The chemical problem at this site is to bind a surface that mixes grease and charge. The target, a DUF370 domain-containing protein from Amygdalobacter, presents helices and loops in which leucines and prolines lie among acidic, basic and amide side chains. An antibody Fv must cover the nonpolar patches while finding partners for the polar groups it buries.

Target sequence: MYIDIGGNIWIEHKKIVAVFDLDSITEAAKNKSGQFLHYAAENARLIPAEPESLPLSLVLTVRAAYLSPYNSRKLIERMRRS

Starting Fv: VH: QVQLQESGPGLVKPSQTLSLTCSFSGFSFNSKRMRIGWIRQPSGKGLEWLAHIYYDDDKDYNPSLKSRLTISKDTSKNQVSLKITSVTAADTAVYFCARSYIFGYDRIDWGQGTLVTVSS VL: DIQMTQSTSSLSASVGDRVTITCRASQDVGYFLSWYQQKPGKAVKLLIYYINYLKSGVPSRFSGSGSGTDYTLTISSLQQEDFATYFCLQYFDNPYTFGQGTKLEIK

Predicted complex (target, then binder):
């Protein structure tokens, strides 16, 4: 099953390792946001799904980390329908 | 439309306090990832970040200038202010207000800048 | 603080040339590097973010590359309107810091 994470990018559900809600982690990341994303991605390729949109979630896979315009609740709902 | 406009004194004497105001429109300061800050540019030189203030009133200052800087906001007026104490000629610059987001680098909105000259 | 160094302060080139501007970071900044353009009397403009993603509306002749501590901005065929000063910015860690700028002048 494939999940739409924005920007016409579809990720196989079973390949999703974790989803971080960027609003929820803002306090921890205020003065180190780039550093946080870098270490959370474990040097994986960072791909903004919709580069012109404000990202709301970080979707981790084994091969890449995606900045999605959908919040984690919206992504969970999409996972249920697939 | 998002707009940021700087206002300042134009001319300030050495040892005085420089006060700057950023007035913004086209958005509300209501996102925990949003911050508004100040960047300056001396004539013919590079850009120097000064400070940011966050929605929740948390603040970040450039460590080399921290003892002289105070950033604040007035959300009822849609304003962010910067004070720089004990100014010298080295503080002569164009001062920019900018809005940015944590995890949202491409949401940087710049004002047009205001020139402040420190001179006796 | 992370130091960003643009060792070339001024660069002369002709319309149609391929131009490369370099920026060196004092430590690895991951993907958190952007390039800005500033024309005289104009506001600062974002060109490239995440090392190599082109901001919408920026001509495709602009590109970015690099990793670790060494980053480049490339203009594949210089146009008259590209006459400006170019800055790198790291946003890996606070304080966010800019390179000193490289002024691109037409011969």
């Amino acid at each position: 099953m494939y999940i739409d994470i924005g920007g016409n990018i579809w990720i196989e559900h079973k390949k999703i390792v974790a989803v971080f809600d960027l609003d929820s982690i803002t306090e921890a990341a205020k003065n180190k946001s780039g550093q946080f994303l870098h270490y959370a991605a474990e040097n994986a390729r960072l791909i903004p799904a919709e580069p012109e949109s404000l990202p709301l979630s970080l979707v981790l896979t084994v091969r890449a980390a995606y900045l999605s315009p959908y919040n984690s609740r919206k992504l969970i709902e999409r996972m249920r329908r697939s | 439309q998002v707009q940021l406009q700087e206002s300042g004194p134009g001319l300030v004497k050495p040892s005085q306090t420089l006060s700057l105001t950023c007035s913004f429109s086209g958005f509300s300061f209501n996102s925990k990832r949003m911050r508004i800050g100040w960047i300056r540019q001396p004539s013919g030189k590079g850009l120097e970040w000064l400070a940011h203030i966050y929605y929740d009133d948390d603040k970040d200052y450039n460590p080399s200038l921290k003892s002289r800087l105070t950033i604040s906001k007035d959300t009822s007026k849609n304003q962010v202010s910067l004070k720089i104490t004990s100014v010298t000629a080295a503080d002569t610059a164009v001062y920019f207000c900018a809005r940015s987001y944590i995890f949202g680098y491409d949401r940087i909105d710049w004002g047009q800048g205001t020139l402040v000259t420190v001179s006796s | 603080d992370i130091q960003m160094t643009q060792s070339t302060s001024s660069l002369s080139a002709s319309v149609g040339d391929r131009v490369t501007i370099t920026c060196r970071a004092s430590q690895d900044v991951g993907y958190f590097l952007s390039w800005y353009q500033q024309k005289p009397g104009k506001a600062v403009k974002l060109l490239i973010y995440y090392i190599n993603y082109l901001k919408s509306g920026v001509p495709s002749r602009f590109s970015g590359s690099g990793s670790g501590t060494d980053y480049t901005l490339t203009i594949s065929s210089l146009q008259q309107e590209d006459f400006a000063t170019y800055f790198c910015l790291q946003y890996f860690d606070n304080p966010y810091t800019f390179g000193q700028g490289t002024k691109l002048e037409i011969k």

All structures and outcomes here are computed, and none has been tested by experiment. Numbering is sequential along each chain and follows no antibody scheme. Binder residues are marked VH or VL, and unmarked residues belong to the target. Each trial modifies the reference, the best design so far, and is compared with it.

## Trial 1: The rim

VH Y54F/R107Y and VL Y53F/N94S are made together. VH Tyr54 and VH Arg107 hydrogen-bond to the backbone at Lys30 and Glu52, respectively; VL Tyr53 touches Pro48, and VL Asn94 touches Asn31.

Calculations indicate that the set is neutral toward complex formation, so the reference stays. The phenylalanines keep the nonpolar contacts, while VH Tyr107 and VL Ser94 find no steady partner. Both hydrogen bonds disappear, but VH Tyr105 now bonds to the Glu52 backbone, perhaps compensating.

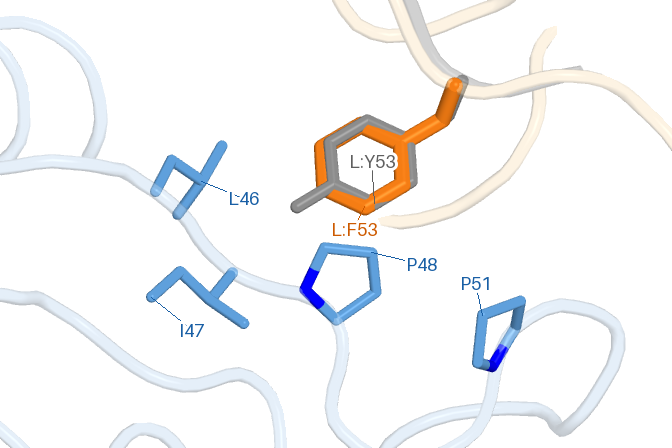
VL Y53F near Leu46, Ile47, Pro48 and Pro51, with the old side chain gray, the new one orange and target residues blue. Dashes in these pictures mark polar contacts in a single prediction; only those that persist from model to model count as bonds in the text.

## Trial 2: Late CDR-H3

In VH Y105P/R107K, the original tyrosine has no steady contact, while the arginine reaches Glu52 and Leu54.

The pair leaves an equally good predicted binder and is not kept. Neither new residue engages the target, suggesting that the arginine's contacts are dispensable in this setting.

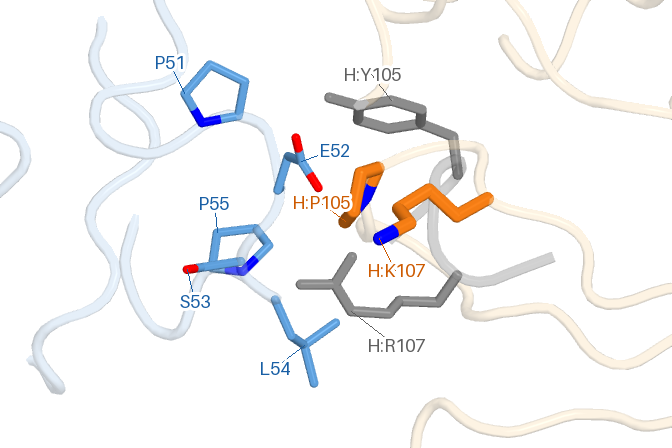
VH Y105P/R107K beside the target segment from Pro51 to Pro55.

## Trial 3: The CDR-H3 tip

VH I102Q/F103Q puts amides in place of an isoleucine that touches Lys30 and a phenylalanine nestled among Leu22, Ile25, Ala29, Ser33, Phe36 and Leu37.

The predicted binding call is a loss, and the pair is dropped. No reliable complex emerges. Flexible, polar glutamines probably cover this largely hydrophobic pocket poorly, although their separate effects are unknown.

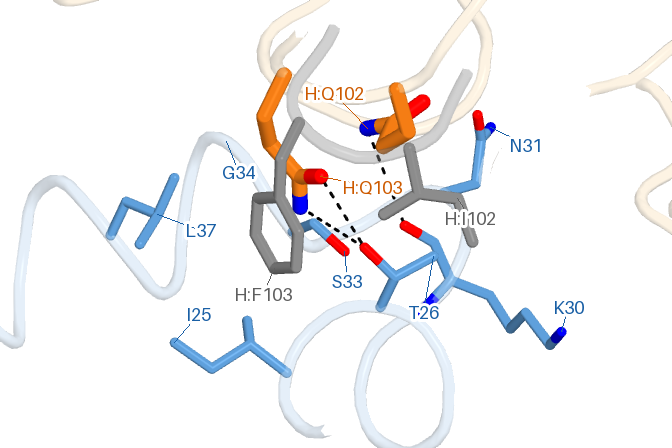
VH I102Q/F103Q with Ile25, Thr26, Lys30, Ser33 and Leu37.

## Trial 4: Charges and CDR-L3

VH R33L/D56E accompanies VL Y91T/N94H. VH Arg33 forms a salt bridge with Asp23, bonds to the Pro55 backbone and touches Thr26 and Leu54. VH Asp56 pairs with Lys30, VL Tyr91 grazes Gly34, and VL Asn94 meets Asn31.

Calculations indicate that the set disfavors complex formation, and it is discarded. The Fv cannot be placed with confidence. Leucine can reproduce neither of the arginine's polar interactions, a plausible but unisolated cause.

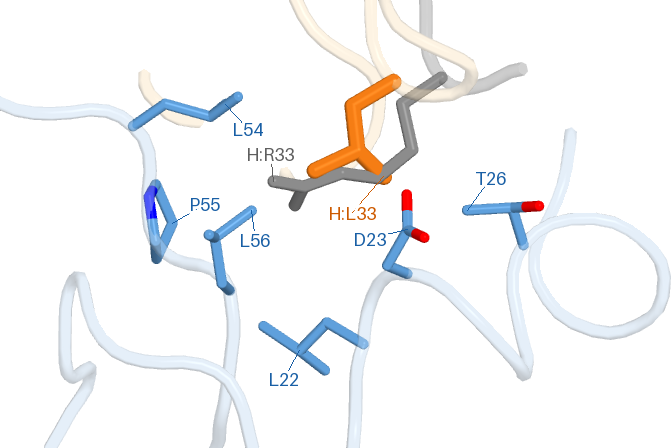
VH R33L near Leu22, Asp23, Thr26, Leu54 and Pro55.

## Trial 5: Arginine and ring

VH R33L/F103Y replaces the partner of Asp23 and adds a hydroxyl to the ring lying against Leu22 and Leu37.

The pair leaves a weaker predicted binder, again without a dependable pose, and is rejected. R33L recurs from the previous loss, strengthening suspicion of it, but burying a hydroxyl could also be costly.

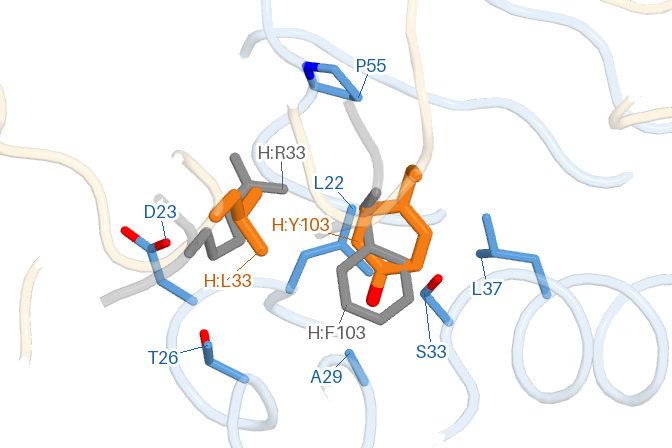
VH R33L/F103Y with Leu22, Asp23, Thr26, Leu37 and Pro55.

## Trial 6: An isomer

VH I102L moves a branch in the side chain that touches Lys30.

The predicted binding call is no change, and the reference stands. Leucine also reaches Thr26, Ala29 and Ser33, while VL Phe32 loses His38. Touching more residues need not improve an interface.

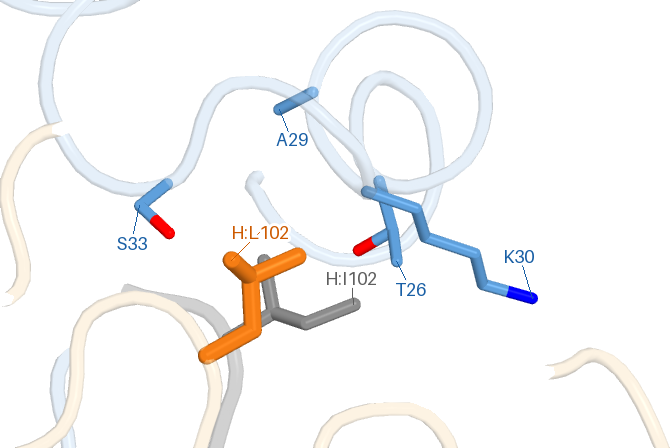
VH I102L among Thr26, Ala29, Lys30 and Ser33.

## Trial 7: A CDR-L3 carboxylate

VL D93S removes an aspartate that only brushes Asn31, Lys32 and Gln35.

Calculations indicate that the replacement disfavors complex formation, so it is dropped. The model yields no trustworthy pose. Such light contacts hardly explain this, though attraction to Lys32 may matter even at a distance.

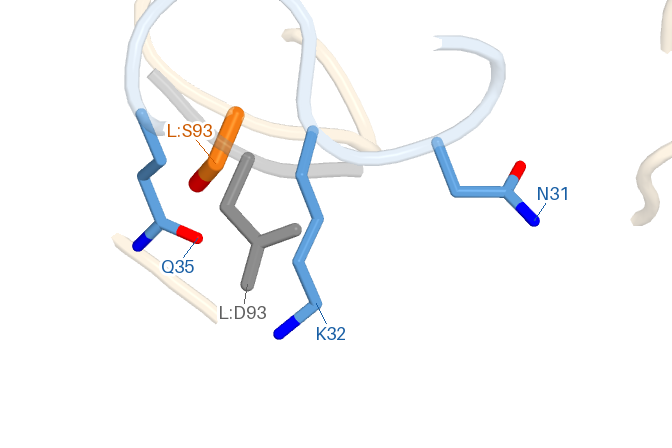
VL D93S beside Asn31, Lys32 and Gln35.

## Trial 8: Around Leu54

VH S31R/Y101F changes a serine with no steady contact and a tyrosine resting against Leu54.

The pair leaves a much stronger predicted binder and becomes the reference. Both new residues touch Leu54, and VH Tyr55 gains a hydrogen bond to Glu27. VH Phe103 trades Ile25, Ala29 and Phe36 for Thr26. Better nonpolar cover of Leu54 may explain the gain, but neither replacement can claim it alone.

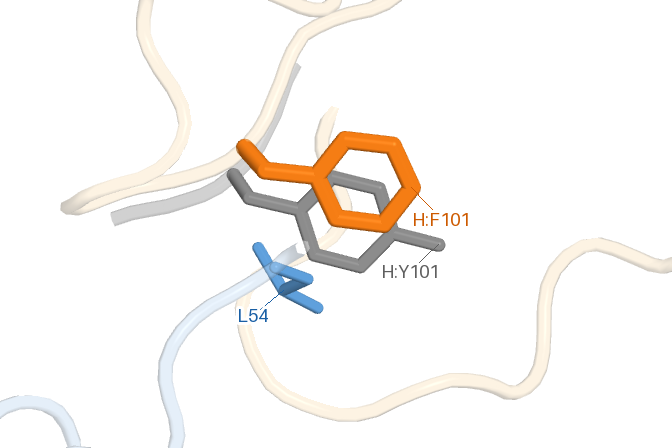
VH Y101F next to Leu54.

## Trial 9: Leucine and imidazole

VH I102L/F103H alters the isoleucine against Thr26 and Lys30 and the phenylalanine against Leu22, Thr26, Ser33 and Leu37.

The predicted binding call is a loss, and the pair is set aside. Leucine keeps the isoleucine's contacts. Histidine bonds to Ser33 and the Gly34 backbone but gives up Leu22 and Thr26. In this background, the polar gains may not repay the lost packing.

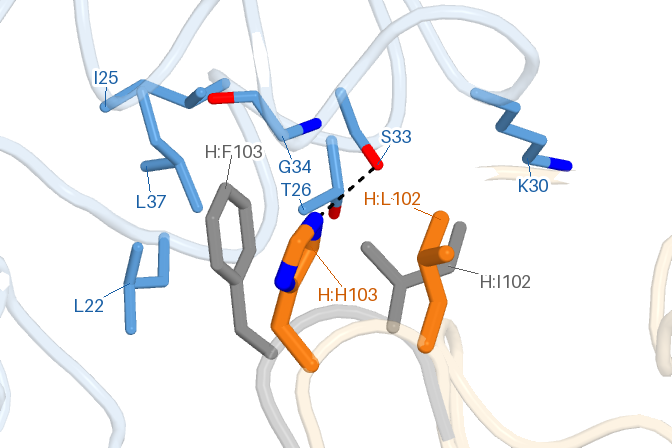
VH I102L/F103H with Leu22, Thr26, Lys30, Ser33, Gly34 and Leu37.

## Trial 10: Side-chain size

VH F103V shrinks the same phenylalanine, which spans Leu22, Thr26, Ser33 and Leu37.

Calculations indicate that the replacement favors complex formation, and it enters the reference. Valine touches Thr26, Leu37 and Leu67, while VH Trp49 reaches Asn31 and VL Tyr53 reaches Pro51. The pocket does not require a ring, and a compact residue may let neighboring loops settle closer.

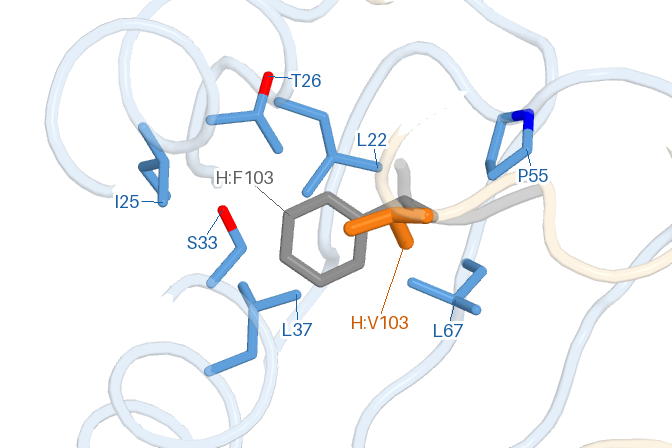
VH F103V with Leu22, Thr26, Ser33, Leu37 and Leu67.

## Trial 11: Flexible side chains

VH I102Q accompanies VL Y50M. The isoleucine touches Thr26 and Lys30, and the tyrosine covers Leu46, Pro48 and Leu67.

The pair leaves a much weaker predicted binder and is discarded. Glutamine bonds to Ser33 and the Lys30 backbone, but methionine misses Leu67, and Asn31 loses VH Arg35, VH Trp49 and VH His52. Those losses may outweigh the new bonds.

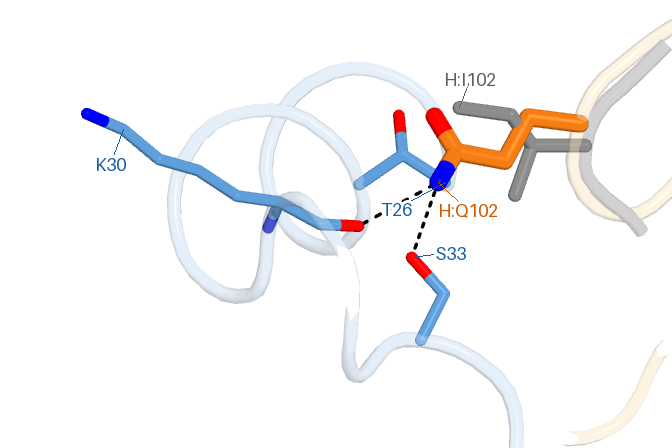
VH I102Q near Thr26, Lys30 and Ser33.

## Trial 12: Near Glu27 and Lys30

VH D56N/I102L changes an aspartate that pairs with Lys30 but lies near the like-charged Glu27, and the isoleucine against Thr26 and Lys30.

The predicted binding call is a gain, and both replacements are carried forward. Leucine preserves the old contacts, while asparagine merely grazes Glu27. Relief of repulsion may be worth more than the salt bridge. The earlier neutrality of I102L supports this reading, though its background differed.

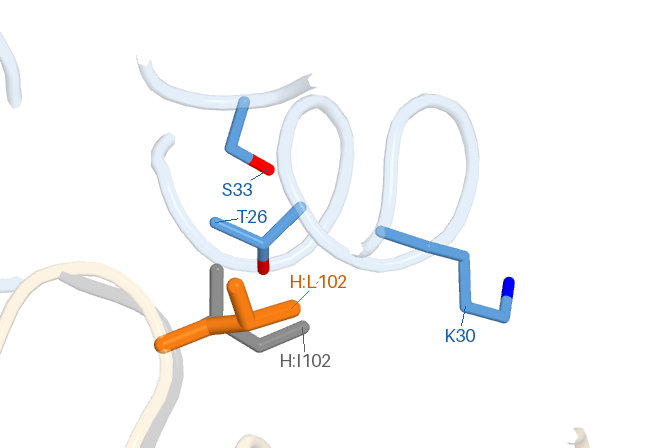
VH I102L with Thr26, Lys30 and Ser33.

## Trial 13: The VL aromatics

The replacements are VL Y31V/Y50S/F92Y/Y96V. VL Tyr31 touches Arg45 and Leu46; VL Tyr50 covers Leu46, Pro48 and Leu67; VL Phe92 lies along Gly34, Gln35 and His38; and VL Tyr96 meets Asn31.

Calculations indicate that the set strongly disfavors complex formation, and it is rejected. The pose shifts. VL Ser50 and VL Val96 lose steady contact, VL Val31 scarcely reaches Leu46, and VL Tyr92 retains only Gly34. The smaller side chains probably cannot span the gaps that the rings filled.

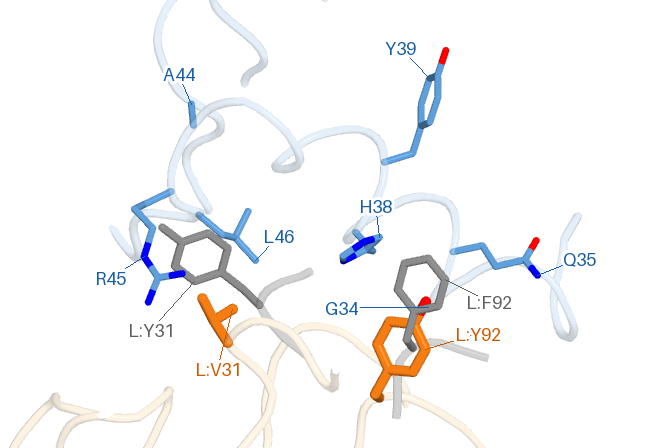
VL Y31V/F92Y with Gly34, Gln35, His38, Arg45 and Leu46.

## Trial 14: Pocket and periphery

VH V103H/D106S joins VL F32L/I51E. VH Val103 touches Thr26, Leu37 and Leu67, and VH Asp106 brushes Pro51. VL Phe32 meets Gly34, Leu37 and Leu46, while VL Ile51 has no steady partner.

The set leaves a stronger predicted binder and becomes the reference. VL Glu51 forms a salt bridge with Arg45, VL Leu32 keeps only Gly34, and VH Ser106 remains peripheral. VH His103 bonds to Ser33 while retaining Thr26 and Leu37, and VH Tyr54 bonds to the Asn31 backbone. The new polar pairings plausibly help, but none is isolated. Histidine also appeared in the loss of trial 9, so its value may depend on its neighbors.

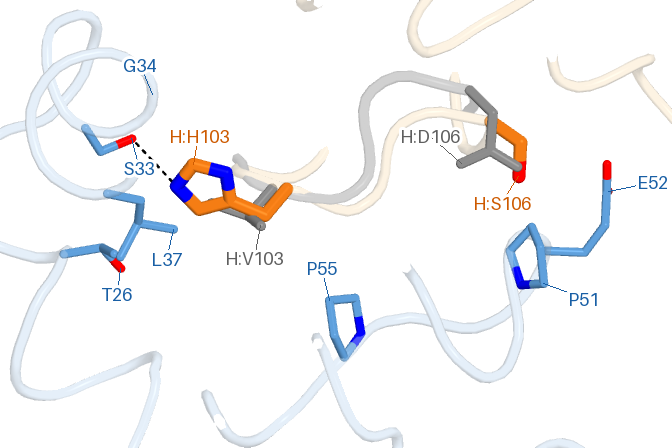
VH V103H/D106S with Thr26, Ser33, Leu37, Pro51 and Glu52.

## Trial 15: Beside Asn31

VL Y96R replaces a tyrosine that lies against Asn31.

The predicted binding call is a large loss, and the reference is retained. Arginine finds no steady partner, and Asn31 loses its hydrogen bonds to VH Arg35, VH His52 and VH Tyr54. The ring probably supports this network, whereas a cation may sit poorly near VH Arg35 and the target's lysines.

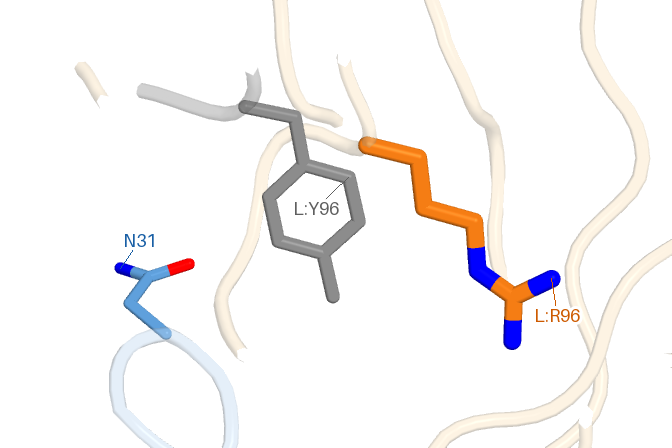
VL Y96R beside Asn31.

## Trial 16: Adding and removing a hydroxyl

VH K32Y accompanies VL Y50F. The lysine touches Asp23, while the tyrosine now contacts and hydrogen-bonds to Arg45 and Leu46.

Calculations indicate that the pair strongly disfavors complex formation, and it is dropped. The pose moves. VH Tyr32 bonds to Asp23 and Glu27, but VL Phe50 makes only nonpolar contacts with Leu46 and Pro48, and bonds to Asn31 break. Either replacement could be pulling the Fv out of register.

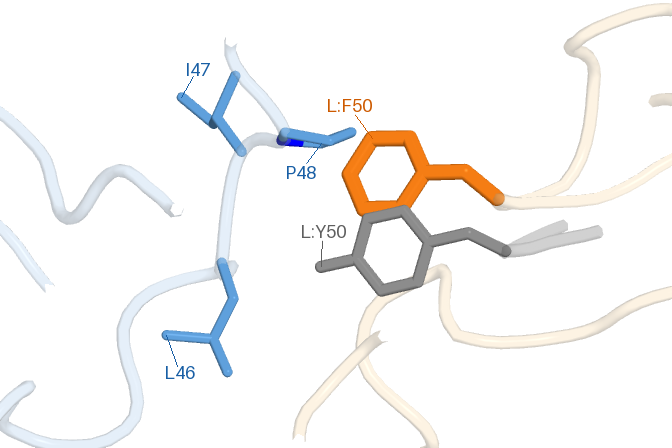
VL Y50F with Leu46, Ile47 and Pro48, the old binder laid onto the new pose.

## Trial 17: Basic side chains

VH R107K is paired with VL Y31R. The original arginine now only skims Glu52, Ser53 and Leu54, and the tyrosine rests against Arg45.

The pair leaves a much weaker predicted binder and is not kept. The lysine has no steady contact, VL Arg31 sets its positive charge beside Arg45, and hydrogen bonds to Asn31 vanish. Repulsion is the likelier cause, since R107K was tolerated in trial 2.

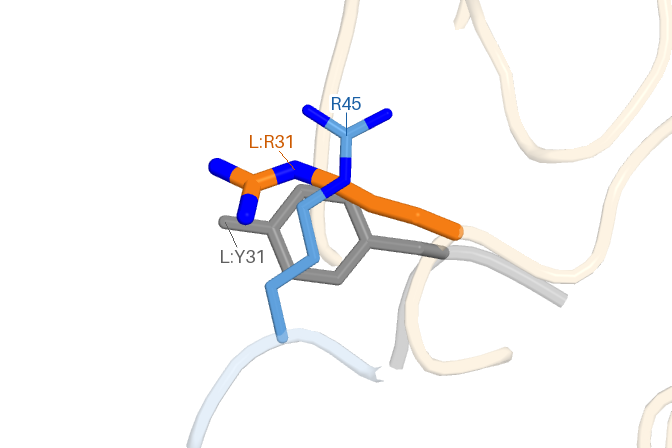
VL Y31R next to Arg45.

## Trial 18: The third loops and CDR-L1

VH H103N/R107Y joins VL G30N/D93E. VH His103 bonds to Ser33 between Thr26 and Leu37, VH Arg107 skims Glu52 through Leu54, and VL Gly30 grazes His38. VL Asp93 now pairs with Lys32 and bonds to Gln35.

The predicted binding call is a large loss, and the set is discarded. In a shifted pose, VH Asn103 touches only Leu22, VL Asn30 meets Ala41, and VH Tyr107 and VL Glu93 lack steady partners. Glutamate preserves the charge but not the contacts, suggesting that length matters too, although the shift confounds this.

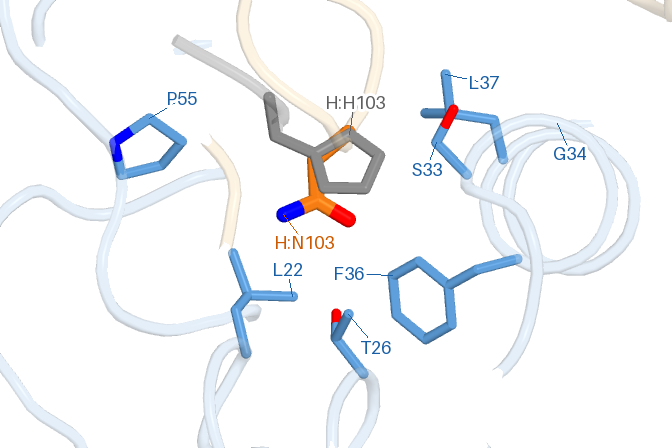
VH H103N with Leu22, Thr26, Ser33 and Leu37.

## What the target asks of a binder

The best design is that of trial 14, predicted to bind far better than the start and with a confidently modelled interface. It carries VH S31R/D56N/Y101F/I102L/F103H/D106S and VL F32L/I51E.

Final Fv: VH: QVQLQESGPGLVKPSQTLSLTCSFSGFSFNRKRMRIGWIRQPSGKGLEWLAHIYYNDDKDYNPSLKSRLTISKDTSKNQVSLKITSVTAADTAVYFCARSFLHGYSRIDWGQGTLVTVSS VL: DIQMTQSTSSLSASVGDRVTITCRASQDVGYLLSWYQQKPGKAVKLLIYYENYLKSGVPSRFSGSGSGTDYTLTISSLQQEDFATYFCLQYFDNPYTFGQGTKLEIK

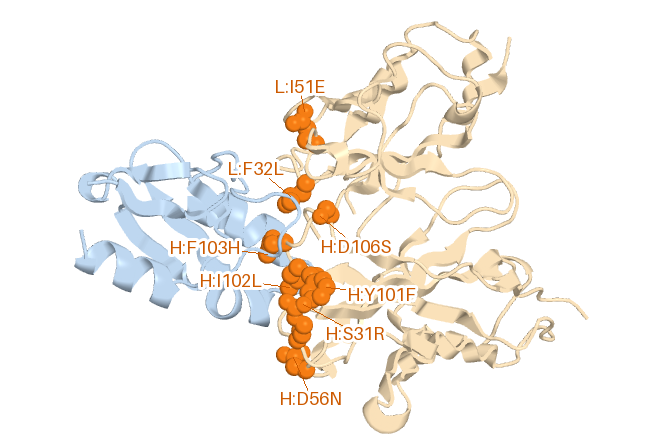
The final complex, with the target pale blue, the binder pale orange and side chains that differ from the start as orange spheres.

The predictions favor a polar enclosure for Asn31, built from VH Arg35, VH His52 and VH Tyr54 and supported by the ring of VL Tyr96. Hydrogen bonds here disappear in every large loss, even when the replacements lie elsewhere. They also favor complementary charges: VH Arg33 for Asp23, VL Asp93 for Lys32 and VL Glu51 for Arg45, with a neutral amide at VH position 56 near Glu27.

For nonpolar cover, the favored designs place VH Phe101 over Leu54 and leucine or isoleucine at VH position 102 against Lys30. VH position 103 should meet Thr26 and Leu37, with valine or, in suitable surroundings, histidine bonded to Ser33. Tyrosines at VL positions 31 and 50 line the Arg45 loop, and VL Phe92 lies along Gln35 and His38.

With the caution that many were tested only in combination, the changes to avoid are amides at the CDR-H3 tip, loss of VH Arg33 or VL Asp93, small residues in place of these VL rings, and positive charge at VL position 31 or 96.